Nanobody substitutions at the interface with a helix-turn-helix domain-containing protein

The target, a helix-turn-helix domain-containing protein or one domain of it: MLDFTNYPFANHLLAVVPEPEMALMAPHLKLQRLRAGELLSDSGETVKHVYFPTTAIVSMLFLMADGATAEVAAVGNEGVIGVPVLMGGATMPNRIEVRSGGYAYSMSAQIFKREFEQHGPVHKLMLLYIQALLTQIAQNALCNRHHHIVKQVSSWLLLTHDRLKSDELVVTQQLIATMLGVRREGVTEAAGKLQDAGLISMRRGHITVLDREGLEEHACECYGIVKREFRRLLLASAAEKEGATPIASPPPVYRRDRERERQVVCSGR

The starting nanobody: QLQLVESGGGLVQAGGSMRLSCAASRNIIDYFFGWHRQAPGKQRELVAKIVLSVTYYADSVKGRFTISRDNTKNTVYLQMNSLKVEDTAVYYCAAQKFMSARDYWGQGTQVTVSS

A model of the two together, with the target as the first chain:
């Protein structure tokens, strides 16, 4: 990965920062290599750095007292880790772990907060990003309660595939189960259905997306809703700079997945 | 699958102007675009980018080059003014879809600036 000035598409939030503000931020951005499984922050730790992933995917995890985990949100090249520093909390309420190895830009949380507090373009962009992130978290909570595991796995694979340059994903069925907060056996069954349909192929520690369009047809509506909300808010930020009226967010449309509910009840929890 | 086709290159005298076009095979509203160039024996370098309403220009072309997009024609342009011999290169159009890490590249168009 080359430096930021040679790869302007590397992180999409940084890519939309206007040149005057980017000139102030750029000297403080450091490109870091992140390894899969690396712990960036445990819950309750002070936020010292913010991270803008480029090729890495970072998980925001919620840990239960009994050791169960679930991924409440994932952050790739569309986002930033360390948002609580902007909201006054100063600590990360979630465990932050690298899901897929790669690169991210980091900078001092205090320097980033100072730029945010200028109430300029970075301030507006971060508020819109926070709104989009809240939508993602809300969609994940709804999806976990109401959608079939095969749809959840499909959406998870699509979001991961979006954030990587390769069709071959370094991912195990156990990782997917942990991130979705479900039993591995359910993921195995779901992945098997996707493979039988010719949408993916599997080998030890790897899943390859063979038919992206078919996989999109198997995903739940949550995948599209989250992507549309991020796009809408970023486009509204650009239109607002030109003096245009912001586009109102349409209400989410939710569908109950009868098969998912029946399978969860009968799965022998 | 996004396909990109560059056009508008050719021979031009130093001090002259030229406009490159990058035609996309589908709607471009969700895509970010950049122009890169590669001179003989050198590495490919970013010349200009357009990400939503935000533009960036390499120092070597600031004030001389302008990137723009026409979403109704699915086309991105590079207007090159006050051309110099050192602008001679193959120019490539590149794109990336919002919230995607995948890059799309055209095959390039030759620009030759004669003294």

The site combines an N-terminal, largely helical patch of the target (Phe9, His12, Ala15, Val16), a helical face from Lys227 onward, and a helix end and loop spanning His161 to Asp167. The nanobody's CDR2 meets mainly nonpolar residues, while CDR3 reaches from target His12 to that loop. Numbering is sequential along each chain and follows no antibody scheme.

All structures, and all verdicts on binding, come from computation rather than measurement. Each mutant is compared with the template, the best design up to that point.

Changing CDR3 Ala95 to Ile leaves predicted binding about the same. Alanine only grazes target Phe9, and isoleucine finds no lasting contact, so the added bulk appears to go unused.

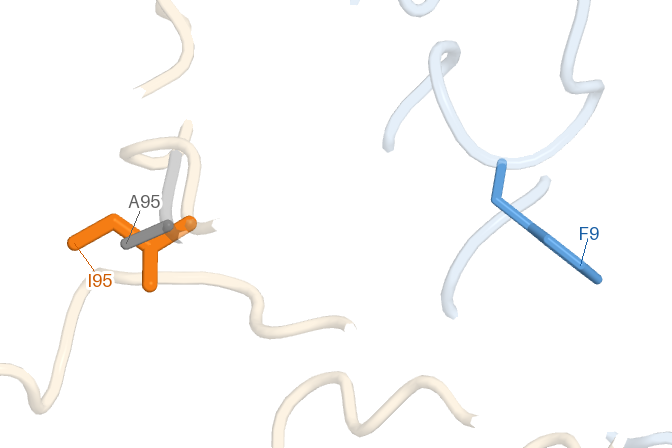
Ala95 to Ile beside target Phe9, with the old side chain in gray, the new one in orange and target residues in blue. Here and below, any dashes link polar atoms that lie close in one sampled model; a bond that most other predictions lack is treated as absent in the text.

Val54 to Trp, in CDR2, is level with the template by the score. Valine rests against target Val16, whereas the indole lies against Pro18, and binder Val51 picks up Val16. One nonpolar contact seems to stand in for another.

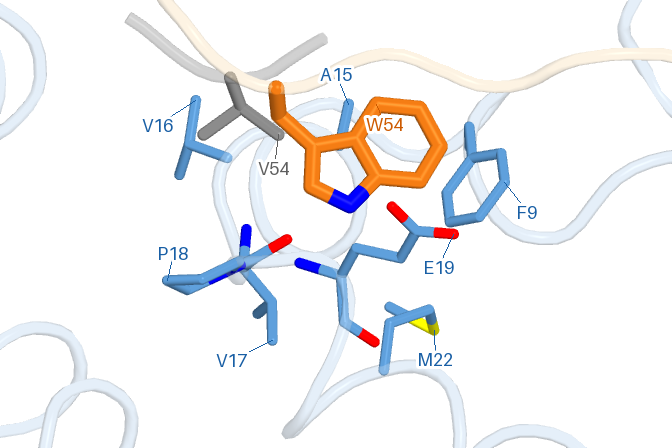
Val54 to Trp, with target Val16, Pro18 and their neighbors.

Replacing CDR3 Arg102 with Tyr has little predicted effect. Arginine forms a salt bridge with target Asp167 and hydrogen bonds to His161 and the backbone of Lys165 and Ser166; tyrosine merely leans on Lys165. Those polar bonds may bring little net benefit, as is common where water competes for them.

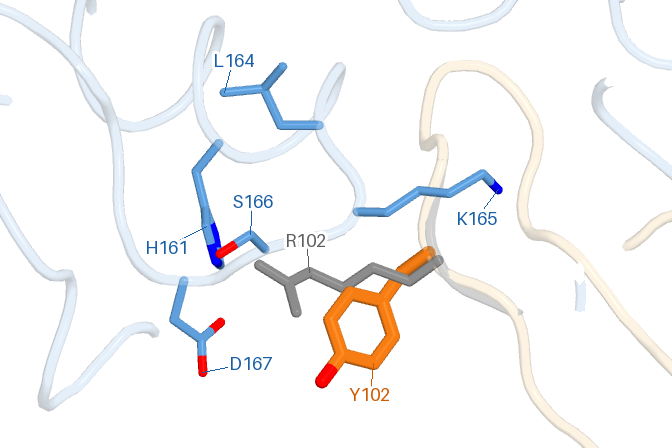
Arg102 to Tyr, with target His161, Lys165, Ser166 and Asp167.

The Ala95 to Met mutant also ties with the template. Though longer and more flexible, methionine still only brushes target Phe9, which suggests that this position contributes little to the interface.

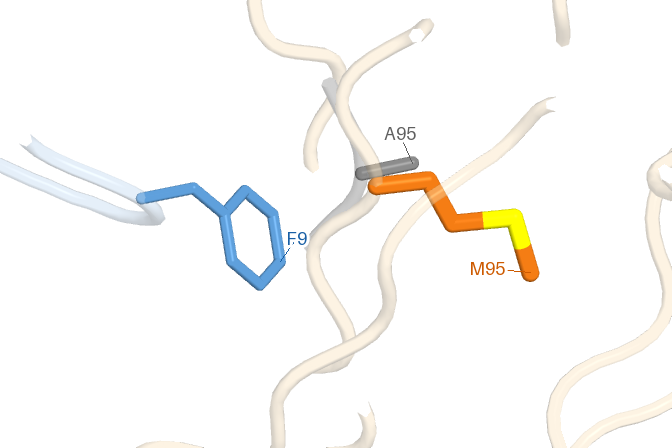
Ala95 to Met near target Phe9.

Trimming Val54 to Ala preserves predicted binding. Most of its contact with target Val16 disappears, but binder Val51 again reaches that residue and may compensate.

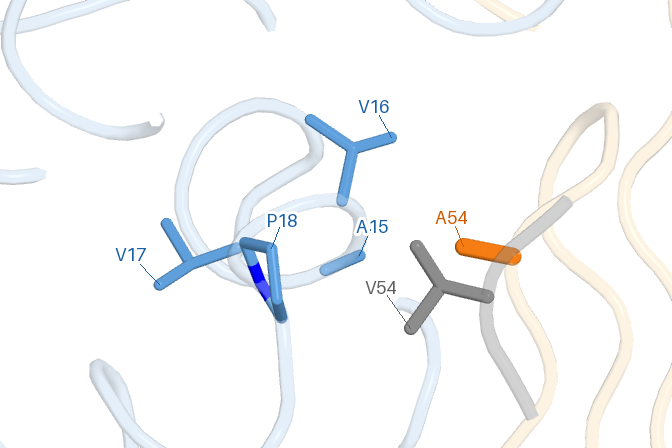
Val54 to Ala, with target Ala15 through Pro18.

In CDR1, Phe32 to Ile is predicted to strengthen binding, and this mutant becomes the template. The ring lies against target Phe9 and His12; isoleucine keeps His12 and touches Phe4 instead of Phe9. Nearby, binder Tyr56 takes up Phe9, Val51 meets Val16, and Lys49 hydrogen bonds to the backbone of Ala15, although binder Phe98 loses target Phe230 and Arg231. A more compact hydrophobic side chain plausibly lets CDR2 settle against the N-terminal patch.

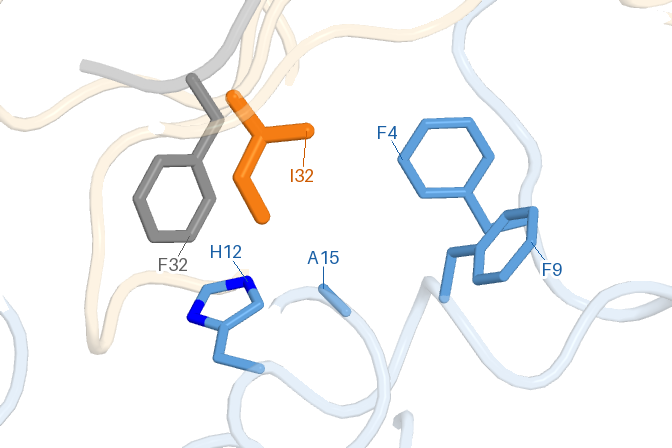
Phe32 to Ile among target Phe4, Phe9, His12 and Ala15.

On this template, Arg102 to Trp makes no appreciable difference to the score. The salt bridge to target Asp167 goes, while the indole spreads over His161, Asp162, Lys165 and Ser166 and hydrogen bonds to the His161 backbone. The loop apparently accommodates a large aromatic group without rewarding it.

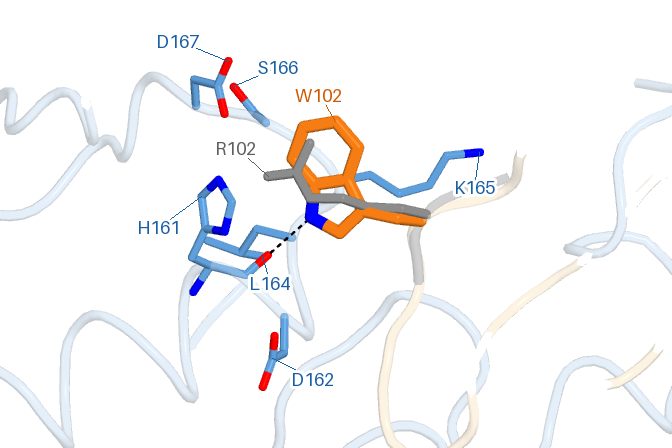
Arg102 to Trp, with target His161, Asp162 and Leu164 through Asp167.

Ile32 to Thr is predicted to weaken binding greatly, so isoleucine stays. Threonine loses target Phe4 and scarcely reaches His12. Hydrogen bonds from binder Lys49, Met99 and Ala101 to target Ala15, Lys227 and Lys165, respectively, also vanish, and binder Lys97 comes near the like charge of Lys227. Both side chains are beta-branched, so the likely deficit is nonpolar bulk, with consequences for how both CDR2 and CDR3 sit.

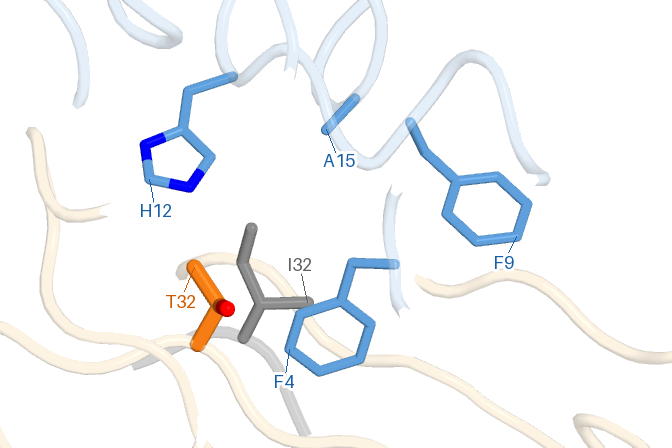
Ile32 to Thr among target Phe4, Phe9, His12 and Ala15.

The CDR2 substitution Val51 to Ala is superior by the score and is carried forward alongside Ile32. Valine touches target Ala15 and Val16. Alanine keeps only Ala15, while binder Leu52 and Phe98 gain contact with Val16. The smaller residue probably makes room for these larger hydrophobic groups to approach the helix.

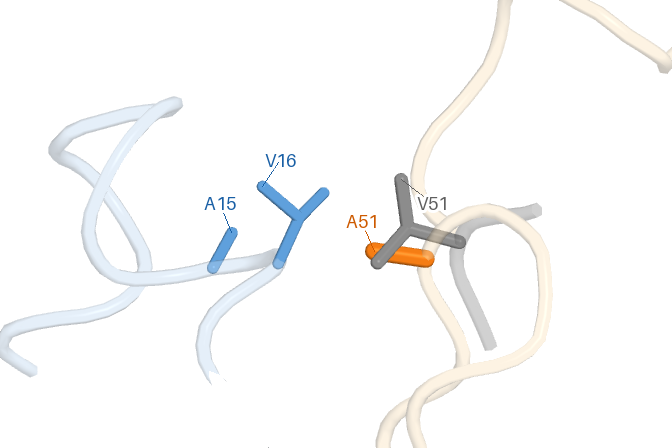
Val51 to Ala opposite target Ala15 and Val16.

With CDR3 Ser100 changed to Lys, predicted binding holds steady and the template stands. The backbone hydrogen bond to target Asn77 survives. Lysine adds a salt bridge to target Asp162 but also approaches Arg212, so attraction and repulsion may cancel.

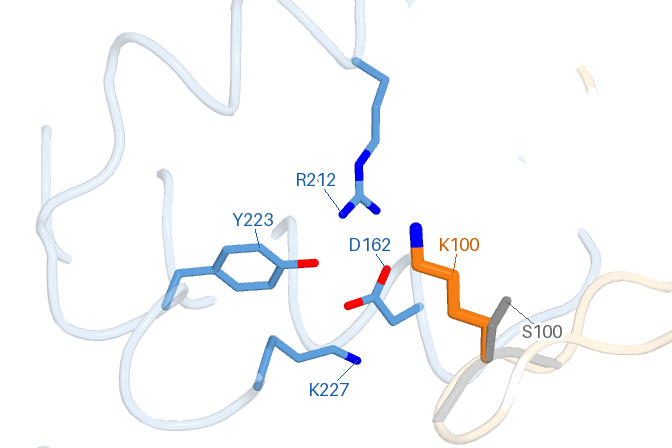
Ser100 to Lys, with target Asp162, Arg212, Tyr223 and Lys227.

Shortening CDR3 Gln96 to Asn is neutral by the score. Either amide hydrogen bonds to target His12, and asparagine trades its other contact with His12 for one with Phe4. Keeping the hydrogen bond may be enough here.

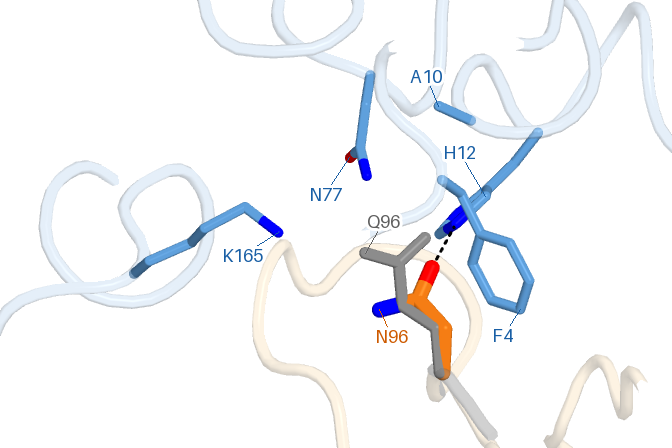
Gln96 to Asn, with target Phe4, His12 and surrounding residues.

Ser53 to Arg, in CDR2, is predicted neither to strengthen nor to weaken binding. Serine already touches target Glu242, and arginine adds a salt bridge to it. The cost of desolvating the charges and restraining a long side chain could offset that attraction.

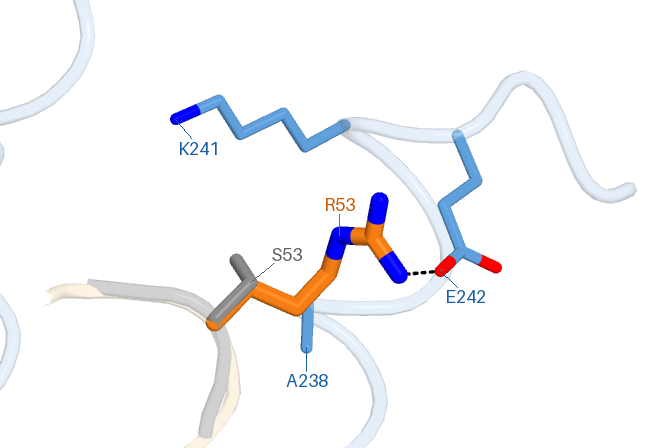
Ser53 to Arg, with target Ala238, Lys241 and Glu242.

The Val54 to Tyr mutant is inferior by the score and is set aside. Tyrosine retains target Val16 and Pro18, extends to Ala238 and Lys241, and hydrogen bonds to Ser237, yet binder Leu52 loses Val16. That loss may outweigh the additions, though the contacts do not settle the matter. Size alone is a doubtful explanation, since tryptophan is tolerated here on the starting design.

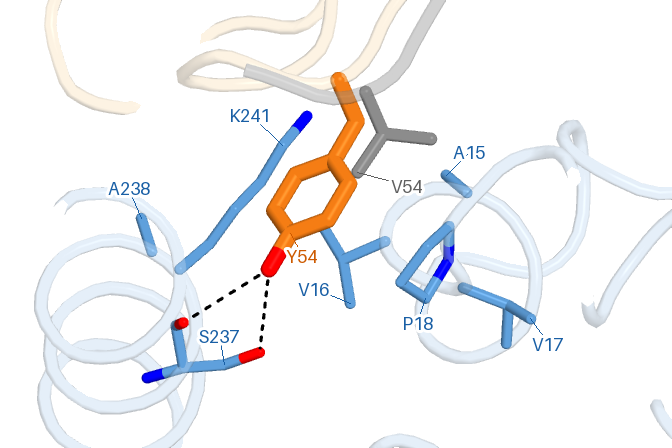
Val54 to Tyr, with target Val16, Pro18, Ser237, Ala238 and Lys241.

Exchanging Arg102 for Lys gives much the same predicted binding. Lysine stays against target His161 and Lys165 and keeps hydrogen bonds to the backbone of His161 and Leu164, but gives up the others and the Asp167 salt bridge. As with the aromatic replacements, that bridge looks dispensable.

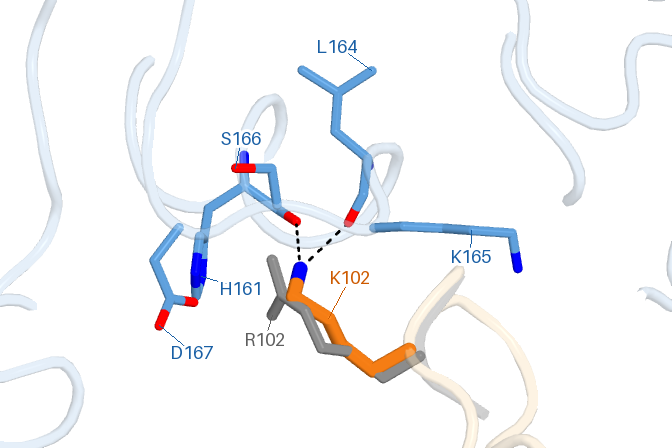
Arg102 to Lys, with target His161 and Leu164 through Asp167.

Phe98 to Trp, in CDR3, scores on a par with the template. Both rings contact target His12, Val16 and Leu234, so the larger one gains no new partner. Binder Asp30 loses its close fit against target Arg231, at no evident net cost.

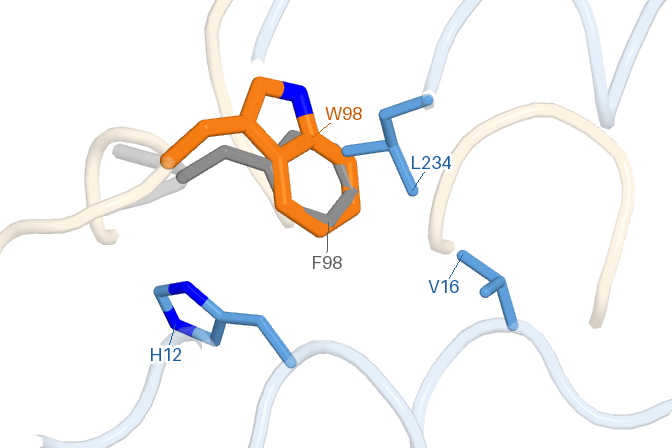
Phe98 to Trp among target His12, Val16 and Leu234.

The best design overall carries Phe32 to Ile and Val51 to Ala. It is far superior to the start by the score, and its interface is predicted with confidence.

Its sequence: QLQLVESGGGLVQAGGSMRLSCAASRNIIDYIFGWHRQAPGKQRELVAKIALSVTYYADSVKGRFTISRDNTKNTVYLQMNSLKVEDTAVYYCAAQKFMSARDYWGQGTQVTVSS

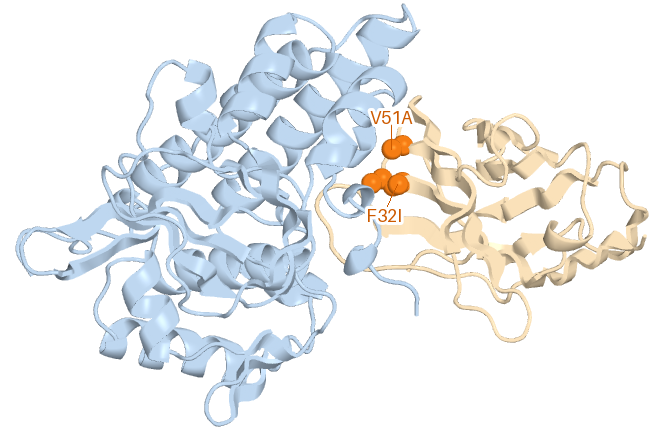
The whole final complex, with the target in pale blue, the nanobody in pale orange, and Ile32 and Ala51 as orange spheres.

The predictions favor a binder that fits closely around the target's N-terminal patch, from Phe4 to Val16. Binder position 32 does best with a medium-sized hydrophobic side chain, isoleucine being preferred to phenylalanine and strongly preferred to threonine. Position 51 favors the small alanine, apparently leaving Leu52 and an aromatic residue at 98 free to span target Val16 and Leu234. Either amide serves at position 96 to bond with target His12. The modelled interface also includes backbone hydrogen bonds from binder residues 99 to 101, and salt bridges from binder Asp30, Lys62 and Asp103 to target Arg231, Glu19 and Lys165, although no mutant directly tests their importance.

Binder positions 53, 95, 100 and 102 tolerate the substitutions tried, and extra salt bridges or bulk there bring no predicted gain. Valine suffices at 54. The choices to avoid are a small polar residue such as threonine at 32 and, with Ile32 and Ala51 in place, tyrosine at 54.